Researcher: A glutamine on one of the target's helices sits in this site, among methionines, tyrosines and an arginine. The target is the protein-export chaperone SecB from Lactiplantibacillus plantarum, and the binder is a nanobody, numbered sequentially rather than by an antibody scheme.

Target sequence: MEHTNGPVIKFQGYRIKKIKYNLYTPDDFNTKISDEGTEKLSFSISLSDDHKVGQVEMKTGFSNESNFQIGEVSVIGQFNINPSVTEREQIKMYLSQNGAAMLYPYVRVITSMITALDKGNVSILKTVNFTEFSE

Starting nanobody: QVQLQESGGGLVQAGGSLRLSCAVSGITSPAEAMYWYRQAPGKQRELVAIIFPDGVASYADSAKGRFTISRDNTKNTVYLQMDNLKPEDTAVYYCNAYHSGSNYWGQGTQVTVSS

This is the structural model for those sequences.
Amino acid sequence: MEHTNGPVIKFQGYRIKKIKYNLYTPDDFNTKISDEGTEKLSFSISLSDDHKVGQVEMKTGFSNESNFQIGEVSVIGQFNINPSVTEREQIKMYLSQNGAAMLYPYVRVITSMITALDKGNVSILKTVNFTEFSE
Amino acid sequence: QVQLQESGGGLVQAGGSLRLSCAVSGITSPAEAMYWYRQAPGKQRELVAIIFPDGVASYADSAKGRFTISRDNTKNTVYLQMDNLKPEDTAVYYCNAYHSGSNYWGQGTQVTVSS
Repeated sequence: MEHTNGPVIKFQGYRIKKIKYNLYTPDDFNTKISDEGTEKLSFSISLSDDHKVGQVEMKTGFSNESNFQIGEVSVIGQFNINPSVTEREQIKMYLSQNGAAMLYPYVRVITSMITALDKGNVSILKTVNFTEFSE
Repeated sequence: QVQLQESGGGLVQAGGSLRLSCAVSGITSPAEAMYWYRQAPGKQRELVAIIFPDGVASYADSAKGRFTISRDNTKNTVYLQMDNLKPEDTAVYYCNAYHSGSNYWGQGTQVTVSS
């Protein structure tokens, strides 16, 4: 169902619920990676009793193989629900579709930043000479 | 205009396999998310799987271990490989794409699993 007065859900922002990032010995790391296998992305939906606010919680695991570290991030996105949409199952479908799609880029950036912390290479902006700008 | 076309459905015996495809036309960049849903007669439409542009996927409990979603961004196509099919997998399967703030639906493809 489409609504001419705005989107069914409106993204309000996210909060990080959990960051876990552990160093392991090489043997323990190899065991954990072997046992856990493929990437583990999951998400869940919750809706306030008055149907005004929805949440998408997205959880993902990741690893930094060069440093024997395994991490997990859990992020909660908050969404306001258009008052003209009252059917619970329809709201949940929009949260699982549009809500998940809106939240995922943030989860991806957060996991990328965490894995980058251990590199030791730092990108420093070059000095720029602004006196050469022409007006 | 954005259009989605499913294919690959059909009749298969329990234990068999099918591969569904959904081609997306009318977009110039990959959809921010691609989905497979299904709807059995008399039941509500349910999510089966979701995949993001980097290939990361998530599955409903009923699909885990048996179904694999994948995508080819150069063809703007999403796939659902369905293995070890059961009669309860019988449904119309719908493709959905989230792109530029909107969701787009295909017309669906019938999957029928006989016992």

How do they meet?

Modeller: All the structures and outcomes here are computed predictions, and none is a measurement. That glutamine, the target's Q97, hydrogen-bonds with the nanobody's Y35 and Y37. CDR3 reaches the neighbouring N98 and A101 of the target. CDR2 covers the target's L41, F43 and Y104 and forms a salt bridge with its R108. Each trial is compared with the working design, the best one so far.

Researcher: What does the replacement A57T in CDR2 do?

Modeller: Predicted binding is reduced. The alanine only grazes the target's L41, and with threonine the complex cannot be placed reliably. So slight a contact does not explain the loss, and the starting sequence remains the working design.

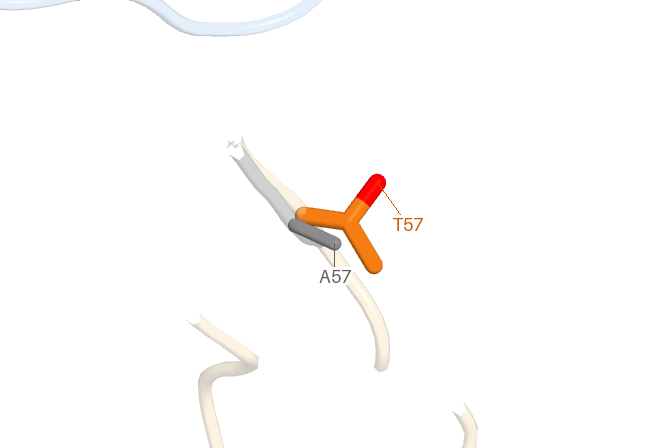
A57T, with the old side chain gray and the new one orange; target residues, blue in these close-ups, are too distant to be drawn here. In every panel, a dashed line is a polar contact in that particular model; the discussion ignores those that don't recur across predictions.

Researcher: And I50S, also in CDR2?

Modeller: It greatly reduces predicted binding. Isoleucine rests against the target's F43, while the serine variant has no dependable binding position. A small, polar side chain probably cannot cover that aromatic ring, so I50 stays.

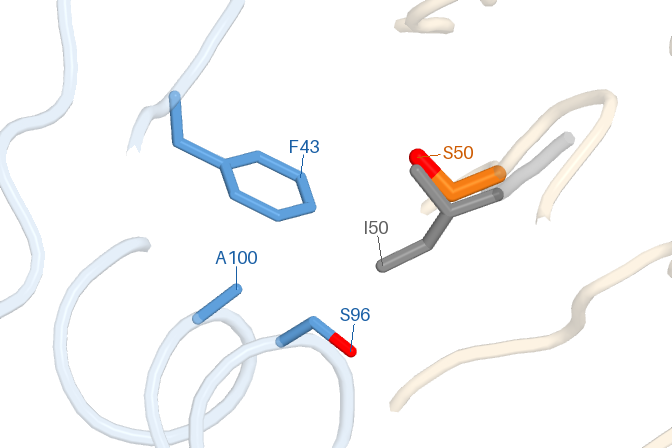
I50S with the target's F43, S96 and A100.

Researcher: How about A33M/N103H, in CDR1 and CDR3?

Modeller: Predicted binding is sharply reduced. The nanobody's A33 lies at the edge of the target's A101, and its N103 hydrogen-bonds to the target's N98. The variant's placement is uncertain. Methionine could crowd the helix, or histidine could spoil the bond, but the effects cannot be separated. Neither is kept.

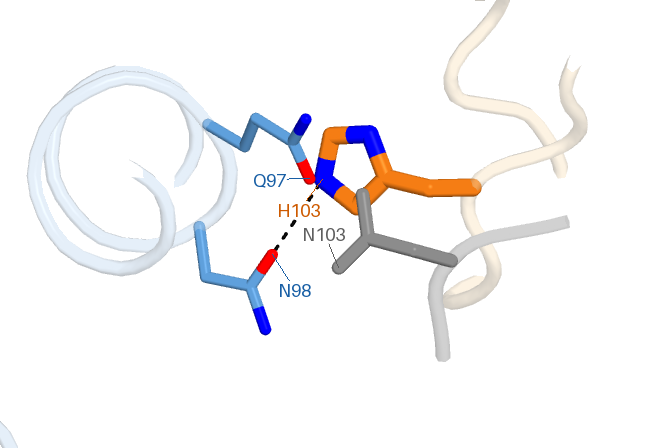
N103H beside the target's Q97 and N98.

Researcher: What happens with A33V/N96Y, in the same two loops?

Modeller: This pair reduces predicted binding by a wide margin. The original residues just brush the target's A101 and Q97, respectively, and the variant yields no trustworthy complex. Both replacements add bulk near the helix, where room may be short, though either could be responsible. Both are dropped.

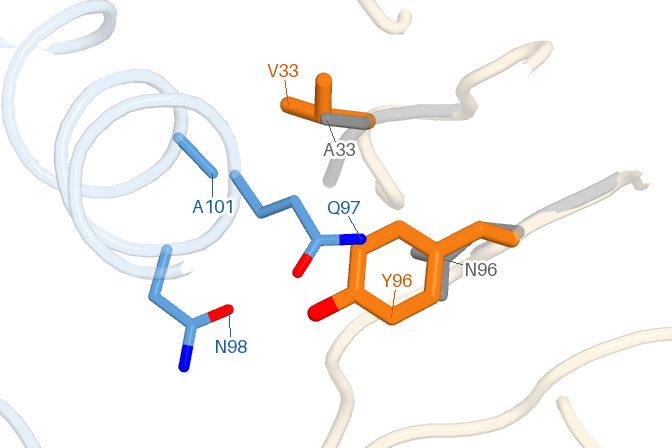
A33V/N96Y laid onto the earlier design's pose, with the target's Q97, N98 and A101.

Researcher: What about D54E/N96S, in CDR2 and CDR3?

Modeller: Predicted binding is improved, and this becomes the working design. Glutamate preserves what aspartate had: a hydrogen bond to the target's Y104, a salt bridge with its R108, and contact with both. The nanobody's new S96 hydrogen-bonds to the target's Q97, which the asparagine hardly reached. Meanwhile the nanobody's Y37 loses its hold on the target's M93 and Q97. The serine's bond is a plausible source of the gain, but this trial cannot divide the credit.

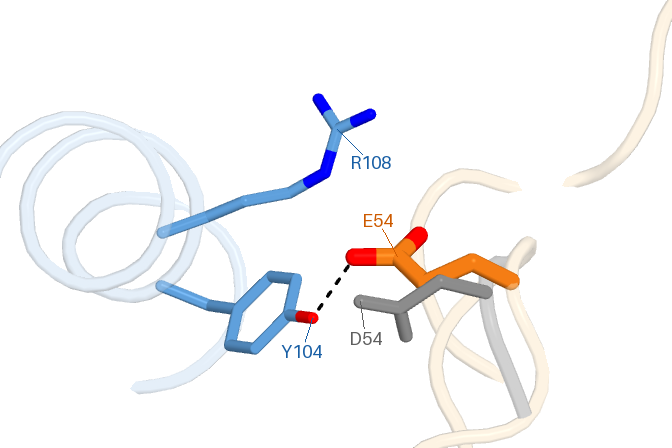
D54E with the target's Y104 and R108.

Researcher: How does S58A fare in CDR2?

Modeller: It improves predicted binding and is carried forward. Serine hydrogen-bonds to the backbone of the target's L41 and lies against that residue. Alanine gives up the bond but touches both L41 and F43. A methyl group seems to suit this greasy patch better than a hydroxyl, which is costly to strip of water.

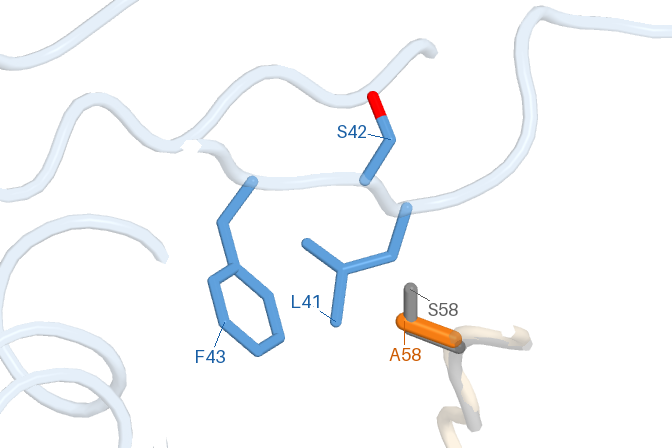
S58A beside the target's L41, S42 and F43.

Researcher: What is the result of F52V, in the same loop?

Modeller: Predicted binding is heavily reduced. The phenylalanine spans the target's L41, A100 and Y104, whereas the valine variant finds no convincing position. Valine is hydrophobic too, but probably too short to bridge those residues. F52 is retained.

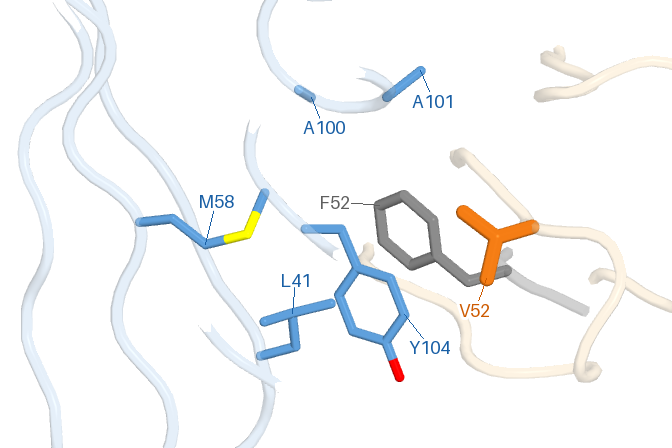
F52V with the target's L41, M58, A100, A101 and Y104.

Researcher: And A57W/Y98N, in CDR2 and CDR3?

Modeller: Together they leave predicted binding much reduced. The nanobody's A57 only skims the target's L41, but its Y98 lies across the target's N98 and A101. No reliable complex emerges for the variant. Losing that ring may uncover the helix, and tryptophan may disturb CDR2, but neither effect is isolated. The working design stands.

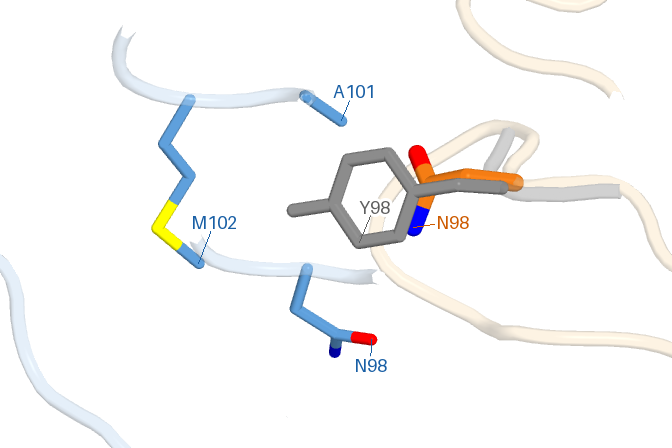
Y98N laid onto the earlier design's pose, with the target's N98, A101 and M102.

Researcher: What does Y35T do in CDR1?

Modeller: Here predicted binding is improved, so T35 joins the working design. Tyrosine leans on the target's Q97 and hydrogen-bonds to its backbone; the much smaller threonine also hydrogen-bonds to Q97. Around it, the nanobody's F52 gains contact with the target's A101, and Y98 with Q97. The nanobody's N103 trades a bond to Q97, present in the previous working design, for contact with the target's Y94. Removing the ring may let the helix settle more snugly against these loops.

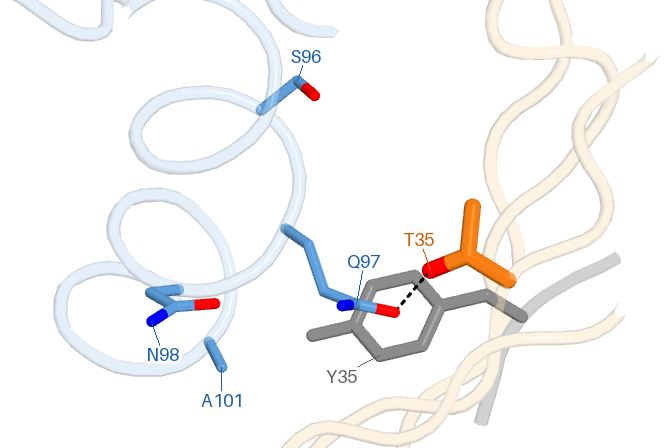
Y35T with the target's S96, Q97, N98 and A101.

Researcher: What about A58F in CDR2?

Modeller: Predicted binding is greatly reduced. Phenylalanine keeps alanine's contacts with the target's L41 and F43 and adds S42, M58, T60 and Y104. New contacts also appear elsewhere, including the nanobody's L47 against the target's F43. However, the nanobody's F52 and V56 both lose the target's L41. The ring appears to wedge in and disrupt the existing fit, so touching more residues brings no benefit. A58 stays.

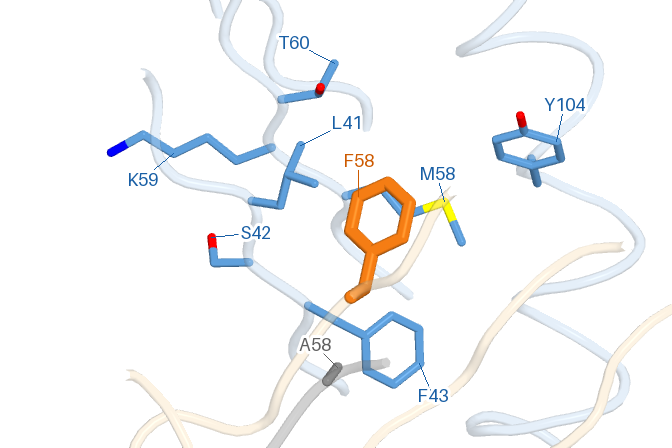
A58F among the target's L41, S42, F43, M58, K59, T60 and Y104.

Researcher: How does N103Q in CDR3 turn out?

Modeller: The replacement strongly reduces predicted binding and is set aside. Asparagine sits against the target's Y94 and hydrogen-bonds to its N98; with glutamine, the binding position is unresolved. The amide group is the same, so the extra methylene presumably carries it beyond a good bonding position.

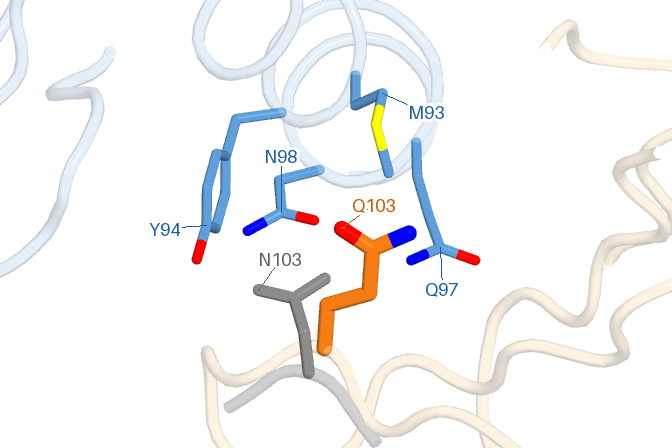
N103Q laid onto the earlier design's pose, with the target's M93, Y94, Q97 and N98.

Researcher: And F52I in CDR2?

Modeller: Predicted binding is again much reduced. Of phenylalanine's partners on the target, L41, A100, A101 and Y104, isoleucine keeps only Y104. The nanobody's N103 and the backbone of its S96 gain hydrogen bonds to the target's Q97, without making up the loss. As with valine, a branched side chain seems unable to substitute for the broad ring, and F52 remains.

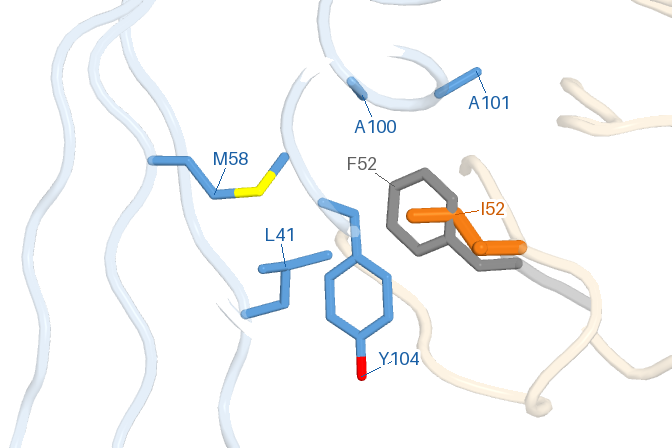
F52I with the target's L41, M58, A100, A101 and Y104.

Researcher: What comes of F52E/E54D, both in CDR2?

Modeller: They reduce predicted binding severely, and neither is adopted. The working design has F52 on the hydrophobic patch and E54 bonded to the target's Y104 and R108; the variant cannot be positioned with confidence. Aspartate made those same bonds in the starting design, so a charge replacing the ring is the likelier cause, though the pair does not prove it.

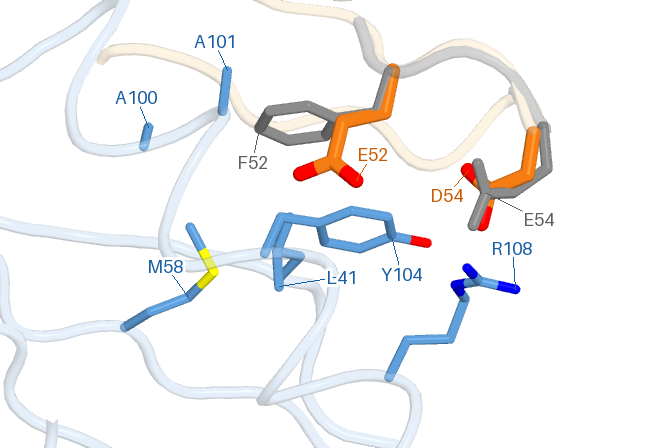
F52E/E54D laid onto the earlier design's pose, with the target's L41, M58, A100, A101, Y104 and R108.

Researcher: What does S96Y do in the nanobody's CDR3?

Modeller: With tyrosine, predicted binding is far reduced. Serine hydrogen-bonds to the target's Q97, while tyrosine merely presses against it. The ring probably holds its hydroxyl too far out to make that bond, so serine stays.

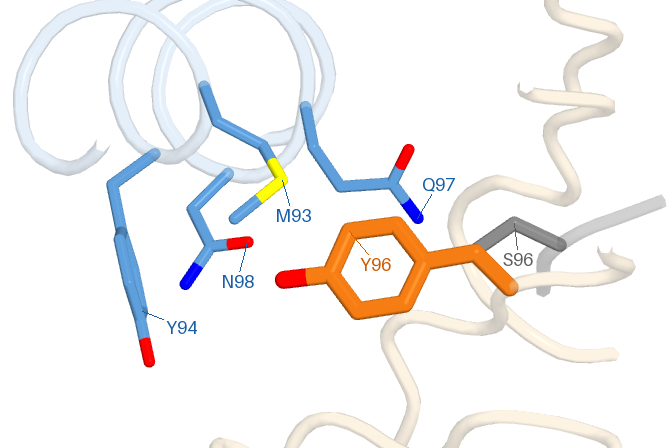
The nanobody's S96Y with the target's M93, Y94, Q97 and N98.

Researcher: And S96N, restoring the starting residue there?

Modeller: Predicted binding is greatly reduced, and serine is kept. Asparagine scarcely reaches the target's Q97. The nanobody's Y37 and N103 regain bonds to that glutamine, but T35 loses its bond, Y98 loses contact with it, and N103 leaves the target's Y94. This isolates the serine's value in the working design, where it seems to support the whole arrangement around Q97. Whether D54E helped earlier remains open.

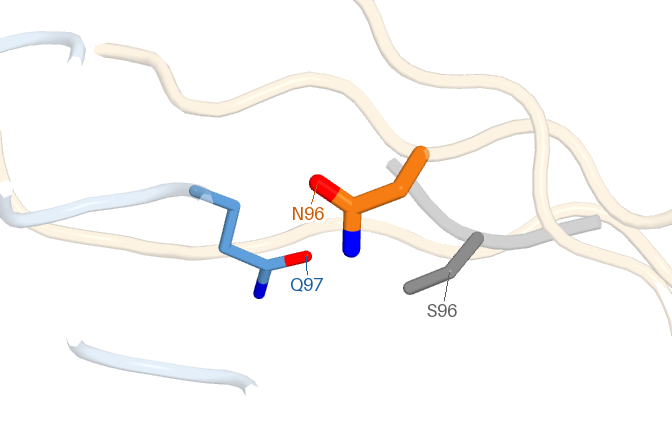
The nanobody's S96N beside the target's Q97.

Researcher: How about T35N/Y98N, in CDR1 and CDR3?

Modeller: The pair leaves predicted binding sharply reduced and is not kept. The nanobody's T35 hydrogen-bonds to the target's Q97, and its Y98 covers the target's Q97, N98 and A101. The variant has no credible placement. Both trials containing Y98N fare poorly, which suggests the ring matters, but each includes another replacement.

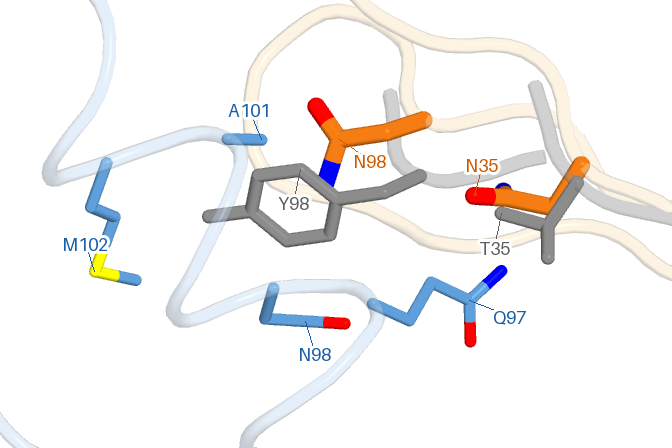
T35N/Y98N laid onto the earlier design's pose, with the target's Q97, N98, A101 and M102.

Researcher: Which design is best overall?

Modeller: The one carrying Y35T/D54E/S58A/N96S. Its predicted binding is greatly improved over the start, although confidence in the modelled interface is only moderate.

Final nanobody: QVQLQESGGGLVQAGGSLRLSCAVSGITSPAEAMTWYRQAPGKQRELVAIIFPEGVAAYADSAKGRFTISRDNTKNTVYLQMDNLKPEDTAVYYCSAYHSGSNYWGQGTQVTVSS

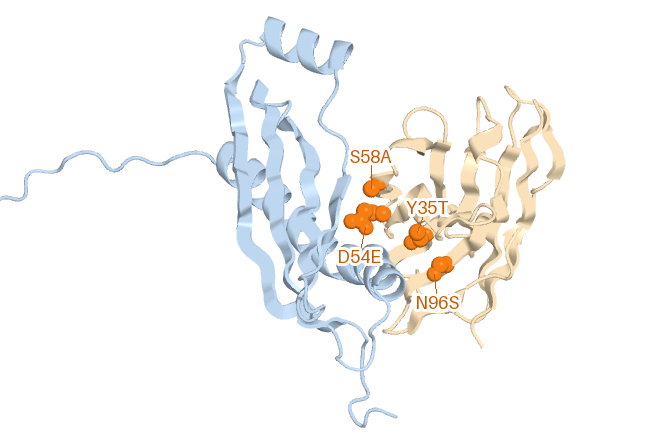
The whole final complex, with the target pale blue, the nanobody pale orange, and side chains that differ from the start as orange spheres.

Researcher: What does this target want from a binder?

Modeller: Around the target's Q97, the predictions favor small hydroxyl side chains, the nanobody's T35 and S96. Beside them, the nanobody's Y98 covers the helix, and its short amide N103 bonds to the target's N98.

Over the target's L41, F43, A100, A101 and Y104, they favor hydrophobic residues of matched size: an aromatic ring at nanobody position 52, isoleucine at 50 and alanine at 58. The nanobody's V56 adds cover, and an acid at 54 pairs with the target's R108. Framework residues Y37, R45 and W105 meet the target's M93, and Q44 meets its E89, though no trial replaces them.

The predictions argue against shrinking nanobody positions 50 or 52, putting large rings at 35, 58 or 96, restoring asparagine at 96, or lengthening 103. They also favor leaving alanine at 57 and, less certainly, at 33.